# A nanobody against an archaeal prefoldin beta subunit

Target, prefoldin subunit beta from Archaea: MVELNLTPHLQEKLEQAQKLQGELEVIVAQRYQLEVSLKEVEKSLEELEKVGDDAPIYKHVGSILVRAKSKDEVKKELEEKKEMLELRIKAVQRQQELLQKKYEEIQREFAAAYGGGAVSG

Starting nanobody (VHH): EVKLVESGGGLVQPGGSLRLSCAASGSGISIEPMGWYRQTPGKQRDLVADILNENNLLYGDSVKGRFTISRDNTKNTVYLQMNSLKPEDTAVYYCYGEDEDDRGYWGQGTQVTVSS

Predicted structure:
């Protein structure tokens, strides 16, 4: 019956919380995609170590396969990609932590504003 | 062959500013410049700024608030505006980009020296 009366300040914070929740969902999905890619690169490096130095190795260039110059060339490319993925994952983790803290702060503001009274509805 | 070309490095006093540019040069496979990484002697490469996607910019903790990454899609160029430079920002700055197969490419690097 009686509606929650949000001050302009709390209405702004509610909108911020909804935006933060959406941003958190995106960053979590991005982190997951980067982590999957890292695992794939790590698996490729493990499999590459099993290949003899003289075995032909091919890599994609657009829609075609091109023979790699050497096993060492492919290893270097994969190790560089691994390094980049680790740096990006670290940065995304920190961004996620910051967004989560901001979201929790807004939750505490609402708890403080409405924690003393029950409102049905 | 396509490669990434950095420019704008140099010597600057503490508190000064520099703007780095990175563009893909050549024909064939399209490379999209995406970010800046830096390395000092004896240390691992660090993320400075990266456009992970259009709506998600990543910055290293030590540069946040001082550096701004941006992109000019009409020139396929990524920029790093570096303000309030400190001696600890001295490093070789590398441009990073990716092709359509998510293969990574690094530029040759440009030296930034902040001397006090």
């Amino acid at each position: 019956m009686v509606e929650l009366n949000l001050t302009p300040h709390l209405q702004e914070k509610l909108e911020q919380a909804q935006k933060l929740q959406g941003e958190l969902e995106v960053i979590v999905a991005q982190r997951y995609q980067l982590e999957v890619s890292l695992k794939e690169v790590e698996k490729s490096l493990e499999e590459l170590e099993k290949v003899g130095d003289d075995a032909p190795i091919y890599k994609h260039v657009g829609s075609i396969l091109v023979r790699a110059k050497s096993k060492d060339e492919v290893k270097k490319e994969l190790e560089e990609k691994k390094e980049m993925l680790e740096l990006r994952i670290k940065a995304v983790q920190r961004q996620q932590e910051l967004l989560q803290k901001k979201y929790e702060e807004i939750q505490r503001e609402f708890a403080a504003a409405y924690g003393g009274g029950a409102v049905s509805g | 062959e396509v490669k990434l070309v950095e420019s704008g490095g140099g010597l600057v006093q503490p508190g000064g500013s520099l703007r780095l540019s990175c563009a893909a040069s050549g024909s064939g496979i399209s490379i999209e410049p995406m970010g800046w990484y830096r390395q000092t002697p004896g240390k691992q490469r660090d993320l400075v700024a990266d456009i992970l996607n259009e709506n998600n910019l990543l910055y290293g903790d030590s540069v946040k608030g001082r550096f701004t990454i941006s992109r000019d899609n009409t020139k396929n160029t990524v920029y790093l505006q570096m303000n309030s430079l400190k001696p600890e920002d001295t490093a070789v700055y590398y441009c990073y980009g990716e092709d359509e197969d998510d293969r990574g490419y690094w530029g040759q690097g440009t030296q930034v020296t902040v001397s006090s």

The site lay mainly on the target's helices, along Val26 to Leu34 and Glu80 to Leu98, with Val61 and Gly62 on a strand and loop. Numbering is sequential along each chain and follows no antibody scheme. Every structure and binding effect described here was predicted by computation, not measured.

## The binder's loops and the helical face

The first variant was D50T+N56L+L57Q+R103W. In the binder's CDR2, Asp50 formed a salt bridge with the target's Arg88, Asn56 hydrogen-bonded to Gln30 and Gln95, and Leu57 grazed Gln95. Arg103, in CDR3, met the target's Lys59 and the backbone of His60. The combination was computed to be unfavorable. Thr50 and Gln57 held no lasting contacts, Leu56 rested on Gln30, and Trp103 lay against Lys59, Glu77 and Leu78. The lost bridge and hydrogen bonds may have outweighed the added packing.

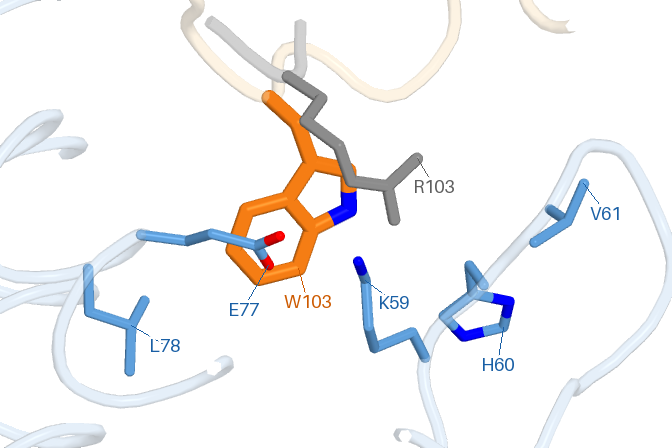
R103W near target Lys59, His60, Val61, Glu77 and Leu78, with the old side chain gray, the new one orange and target residues blue. In every panel, a dashed line is a polar contact in that particular model; the discussion ignores those that don't recur across predictions.

I29K replaced a CDR1 isoleucine that leaned on the target's Val61. The modelled interaction was essentially unchanged, so the starting design stayed. Lys29 found no steady partner while contacts shifted elsewhere, suggesting that the original packing mattered little.

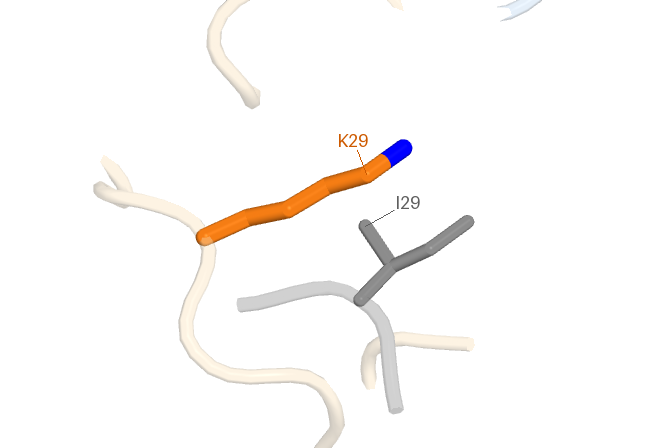
I29K, with the old binder laid onto the new pose and no target residue close enough to draw.

## CDR2 beside the target's Gln30 and Val92

N56F removed the amide that bonded to the target's Gln30 and Gln95. It was expected to help, and this variant became the best design so far. Phe56 spread across Val26, Ile27, Gln30 and Val92, a largely nonpolar patch. Covering it plausibly repaid the lost hydrogen bonds, which water can also supply.

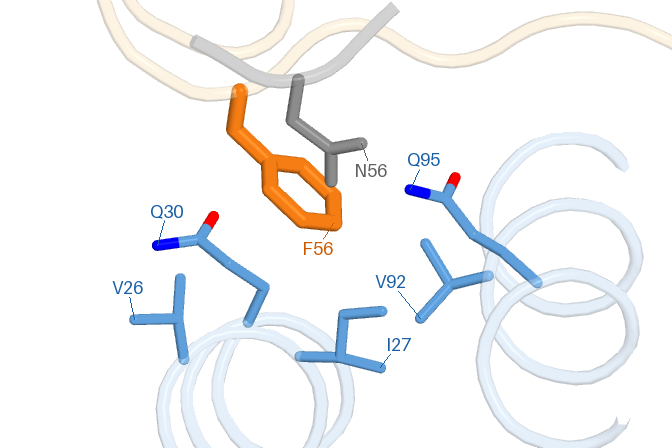
N56F among target Val26, Ile27, Gln30, Val92 and Gln95.

With Phe56 in place, L57D put a charge where leucine had only brushed the target's Gln95. The computed effect was neutral, and leucine was kept. Asp57 was equally peripheral, probably leaving its charge in solvent.

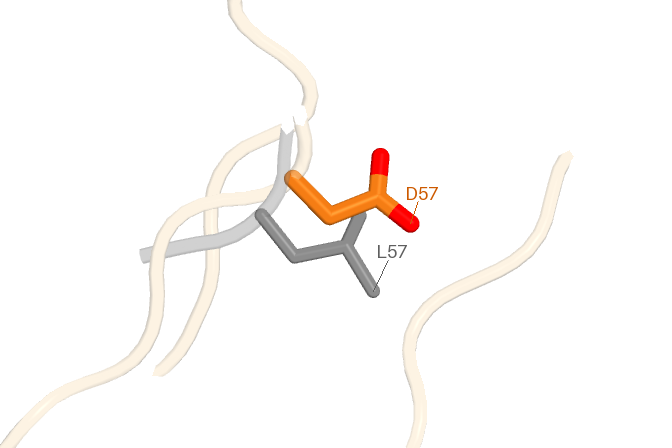
L57D, with no target residue near enough to show.

L52F+N53S+F56Y+L58I reworked CDR2. Leu52 had touched the target's Leu34 and Arg88, Asn53 had hydrogen-bonded to Gln30, Phe56 had covered its patch, and Leu58 had sat on Arg88, Ala91 and Val92. The modelled interaction got weaker. Phe52 added Val92, but Ser53 lost the hydrogen bond, Tyr56 left Val92 and Ile58 left Arg88. The binder's framework Leu47 also came off Leu87 and Arg88, suggesting that the new shapes seated the binder less well.

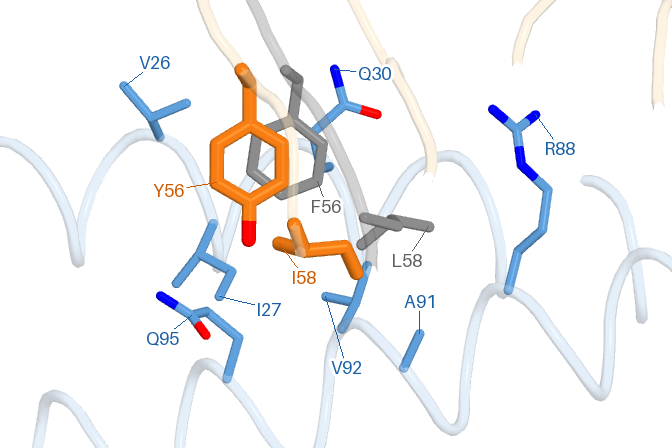
F56Y and L58I with target Val26, Ile27, Gln30, Arg88, Ala91, Val92 and Gln95.

## Around the target's Arg88 and Met84

D50N+D102Y altered the aspartate paired with the target's Arg88 and a CDR3 aspartate whose backbone bonded to Lys81. Together they were expected to hurt greatly. No reliable placement of the binder emerged. Neutralizing Arg88's partner was a plausible cause, though the tyrosine could also have contributed.

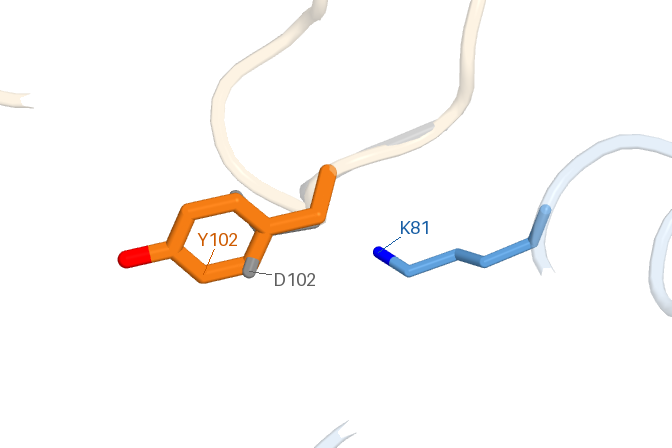
D102Y beside target Lys81, with the variant laid onto the earlier design's pose.

F56T shrank the side chain covering the target's Val26, Ile27, Gln30 and Val92. Predicted binding stayed about level, and Phe56 remained. Thr56 only skimmed the first three residues. The contacts did not explain this tolerance, which cautioned against crediting the earlier gain wholly to aromatic packing.

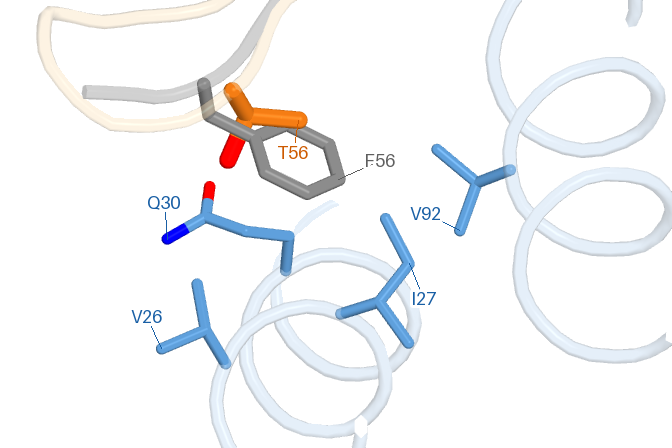
F56T facing target Val26, Ile27, Gln30 and Val92.

L52E+Y96M changed the leucine on the target's Leu34 and Arg88 and the CDR3 tyrosine on Met84. This pair was computed to be unfavorable. Glu52 bonded to Gln30 and bridged to Arg88, and Met96 touched Met84 and Arg88. However, position 52 left Leu34, and the binder's Tyr37 and Leu47 lost packing on Met84, Leu87 and Arg88. The new polar contacts apparently did not compensate.

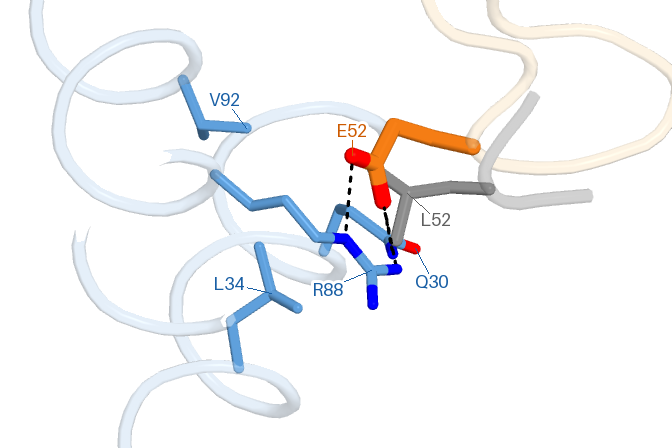
L52E with target Gln30, Leu34, Arg88 and Val92.

L58R introduced a positive charge where leucine lay on the target's Arg88, Ala91 and Val92. The modelled interaction got much weaker, with no trustworthy binding arrangement. Arginine probably suited this spot poorly, bringing a long, charged side chain onto nonpolar surface beside another arginine.

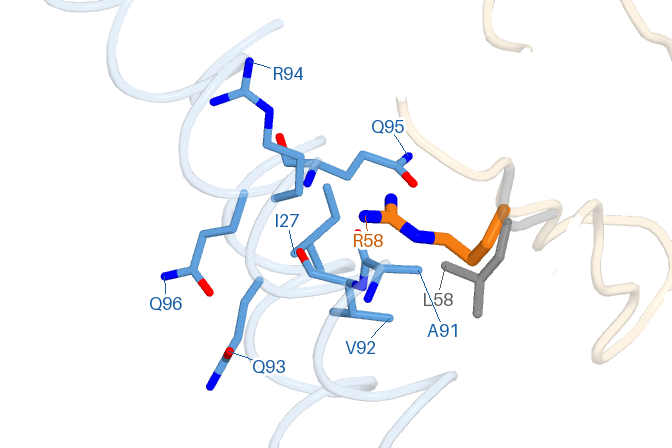
L58R overlaid on the earlier design's pose, near target Ile27, Ala91, Val92 and Gln95.

L57I swapped the leucine at the fringe of the target's Gln95 for its isomer. It was expected neither to help nor to hurt, and was not retained. Ile57 hardly reached Gln95, again suggesting an undemanding position.

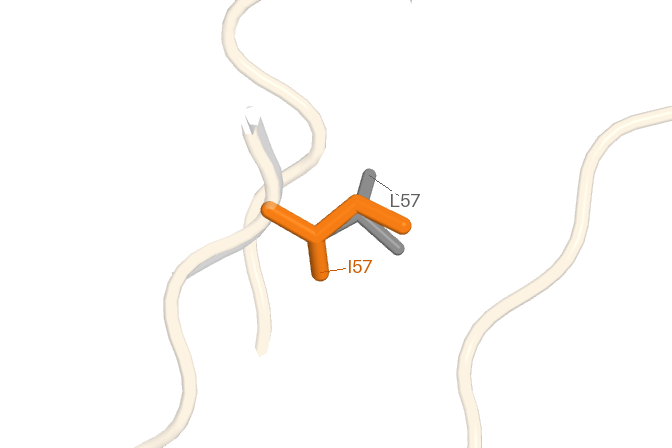
L57I, with no target residue within drawing distance.

Y96W enlarged the ring resting on the target's Met84. The computed change was negligible, so tyrosine stayed. Trp96 also reached Glu80, but the binder's Phe56 slipped off Val92, perhaps cancelling any benefit.

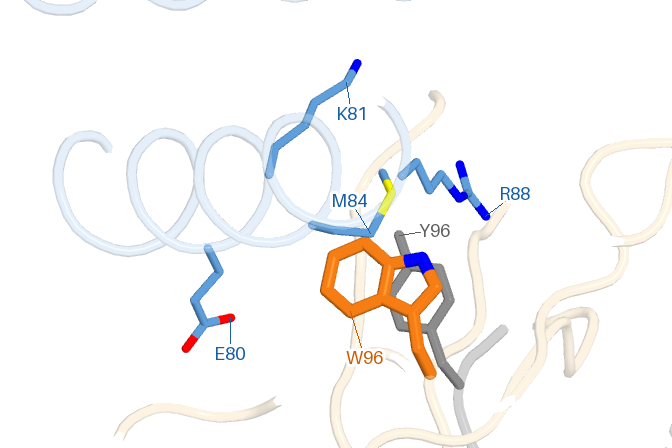
Y96W beside target Glu80, Lys81, Met84 and Arg88.

D50G+F56R+L57F+Y59F changed the aspartate bridging to the target's Arg88, the ring on the Val26 patch, and residues grazing Gln95 and Ala91, respectively. The set was computed to be strongly unfavorable. The binder's position became uncertain. Deleting the acid and charging the nonpolar patch were both likely liabilities, but could not be separated.

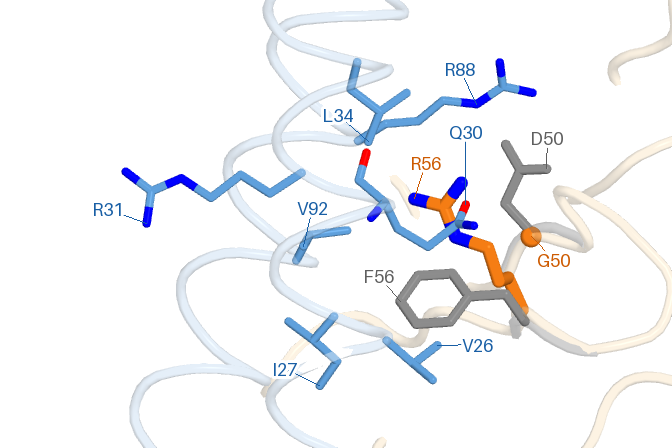
F56R and D50G overlaid on the earlier design's pose, near target Val26, Ile27, Gln30, Arg88 and Val92.

## CDR1, CDR3 and their neighbors

In I29S+D101F, Ile29 by now had no stable contact, while Asp101 touched the target's Val61 and hydrogen-bonded to the Gly62 backbone. The modelled interaction got stronger, making this the best design so far. Ser29 remained free, Phe101 lay on Val61 and Gly62, and the binder's Tyr59 gained a backbone hydrogen bond to Gln95. A ring may suit this small nonpolar surface better than a carboxylate, although neither mutation was tested alone.

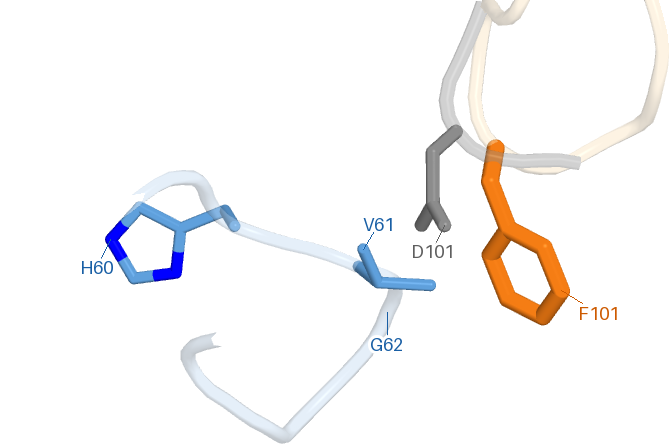
D101F against target His60, Val61 and Gly62.

On that background came I31L+E32L+D50E+N53T. The two CDR1 residues had no steady partners, Asp50 paired with the target's Arg88, and Asn53 now only brushed Gln30. The combination was expected to help and was carried forward. Leu31 and Leu32 stayed out of contact, Thr53 remained marginal, and Glu50 preserved the salt bridge. The binder's Leu52 gained packing on Leu34, while Leu47 left Ala91. Glutamate's longer reach may have improved the fit, but no single mutation could be credited.

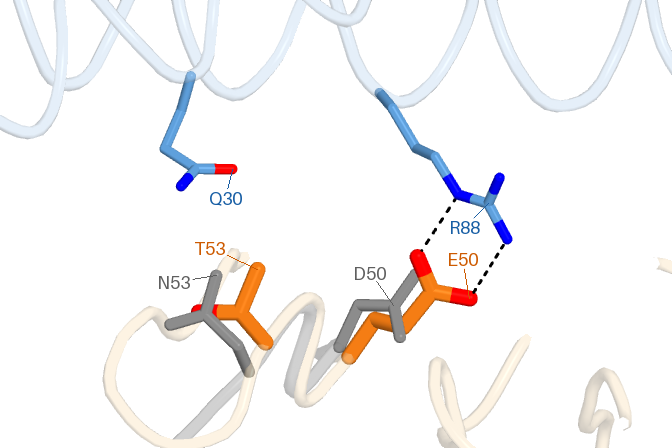
D50E and N53T with target Gln30 and Arg88.

## CDR2 across the two helices

L58R was tried on this updated design, where leucine still sat on the target's Arg88, Ala91 and Val92. It was computed to be highly unfavorable. Again no dependable complex formed in the model, supporting the inference that this spot accommodates a positive charge poorly.

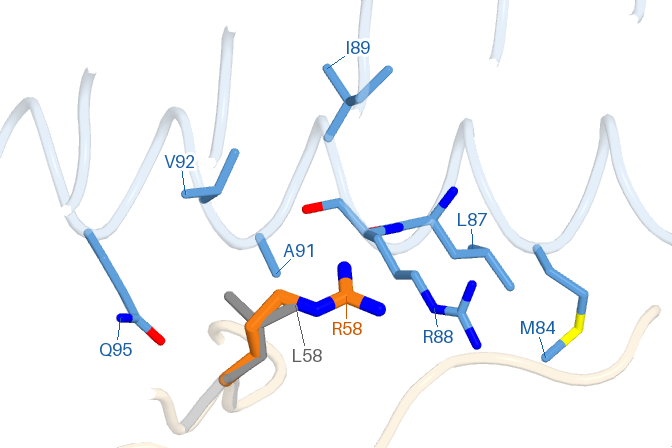
L58R overlaid on the earlier design's pose, near target Leu87, Arg88, Ala91, Val92 and Gln95.

P33I+F56S+Y59T+E98L involved all three CDRs. Pro33 had rested on the target's Arg88, Phe56 had covered its patch, Tyr59 had made a backbone bond to Gln95, and Glu98 had bridged to Lys81 and Arg88. These mutations were expected to hurt severely. The model could not place the binder with confidence. Losing Glu98's charge pairing was one plausible reason among several.

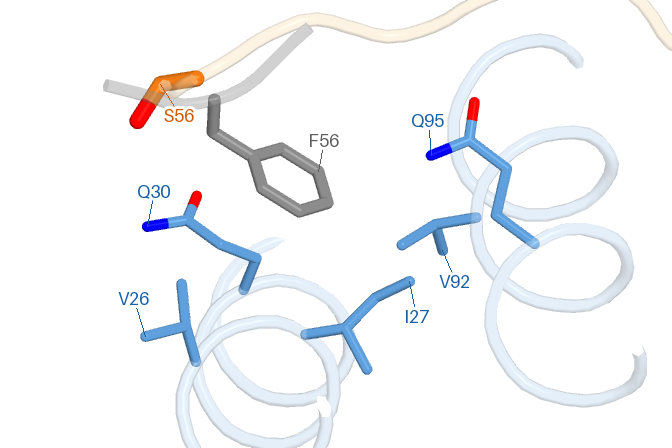
F56S overlaid on the earlier design's pose, facing target Val26, Ile27, Gln30, Val92 and Gln95.

L52R+T53S+F56Y+R103L replaced the leucine on the target's Leu34 and Arg88, the threonine near Gln30, the ring on the Val26 patch and an arginine grazing Val61. The modelled interaction became far weaker. Arg52, Ser53 and Leu103 made no lasting contacts, Tyr56 kept only Gln30, and the binder's Leu47 left Leu87. Repulsion between Arg52 and the target's Arg88 may have loosened the surrounding packing.

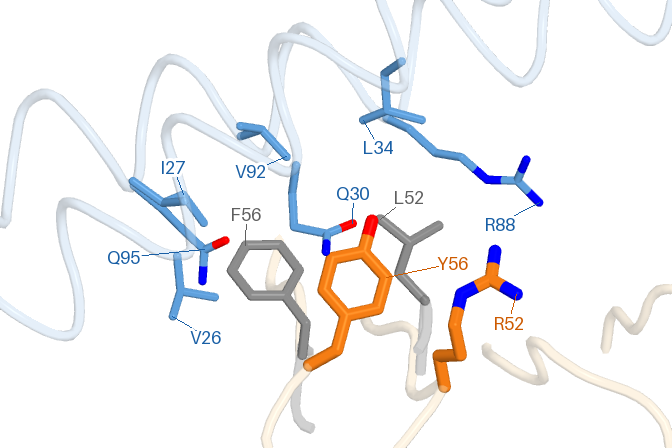
F56Y and L52R with target Val26, Ile27, Gln30, Leu34, Arg88 and Val92.

## The interface as a whole

The best design overall carried I29S+I31L+E32L+D50E+N53T+N56F+D101F. It had a confidently modelled interface and was predicted to bind far better than the start.

Its sequence: EVKLVESGGGLVQPGGSLRLSCAASGSGSSLLPMGWYRQTPGKQRDLVAEILTENFLLYGDSVKGRFTISRDNTKNTVYLQMNSLKPEDTAVYYCYGEDEFDRGYWGQGTQVTVSS

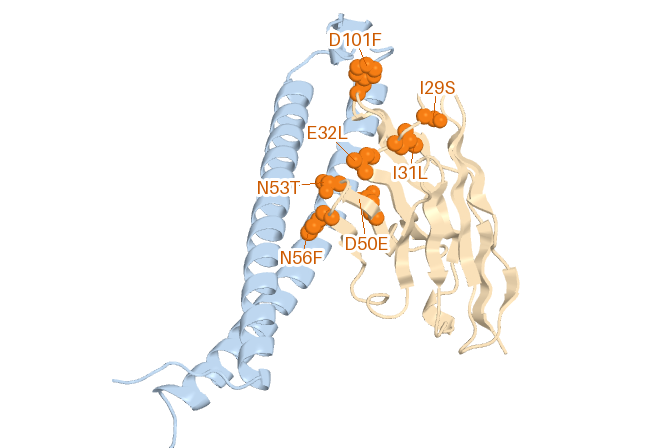
The final complex, with the target pale blue, the binder pale orange and side chains that differ from the start as orange spheres.

The predictions favored acidic partners for the target's Arg88, supplied by the binder's Glu50 and Glu98, within a rim of nonpolar packing. That rim included Leu52 on the target's Leu34, Leu58 on Ala91 and Val92, and Tyr37, Leu47, Tyr96 and Trp106 along Met84 and Leu87. At the edges, the binder's Arg45 paired with Glu80 and Glu83, and its Asp61 with Arg94, though neither position was varied.

The models also favored phenylalanine over asparagine at binder position 56, with threonine doing about as well, and Phe101 on the target's Val61 as part of a paired change. Binder positions 29 and 57 tolerated varied side chains, and 96 accepted either large aromatic tried. The clearest thing to avoid was arginine at 58. Removing the acid at 50 or 98, or putting a charge at 52, also looked unfavorable, although that evidence came only from combined mutations.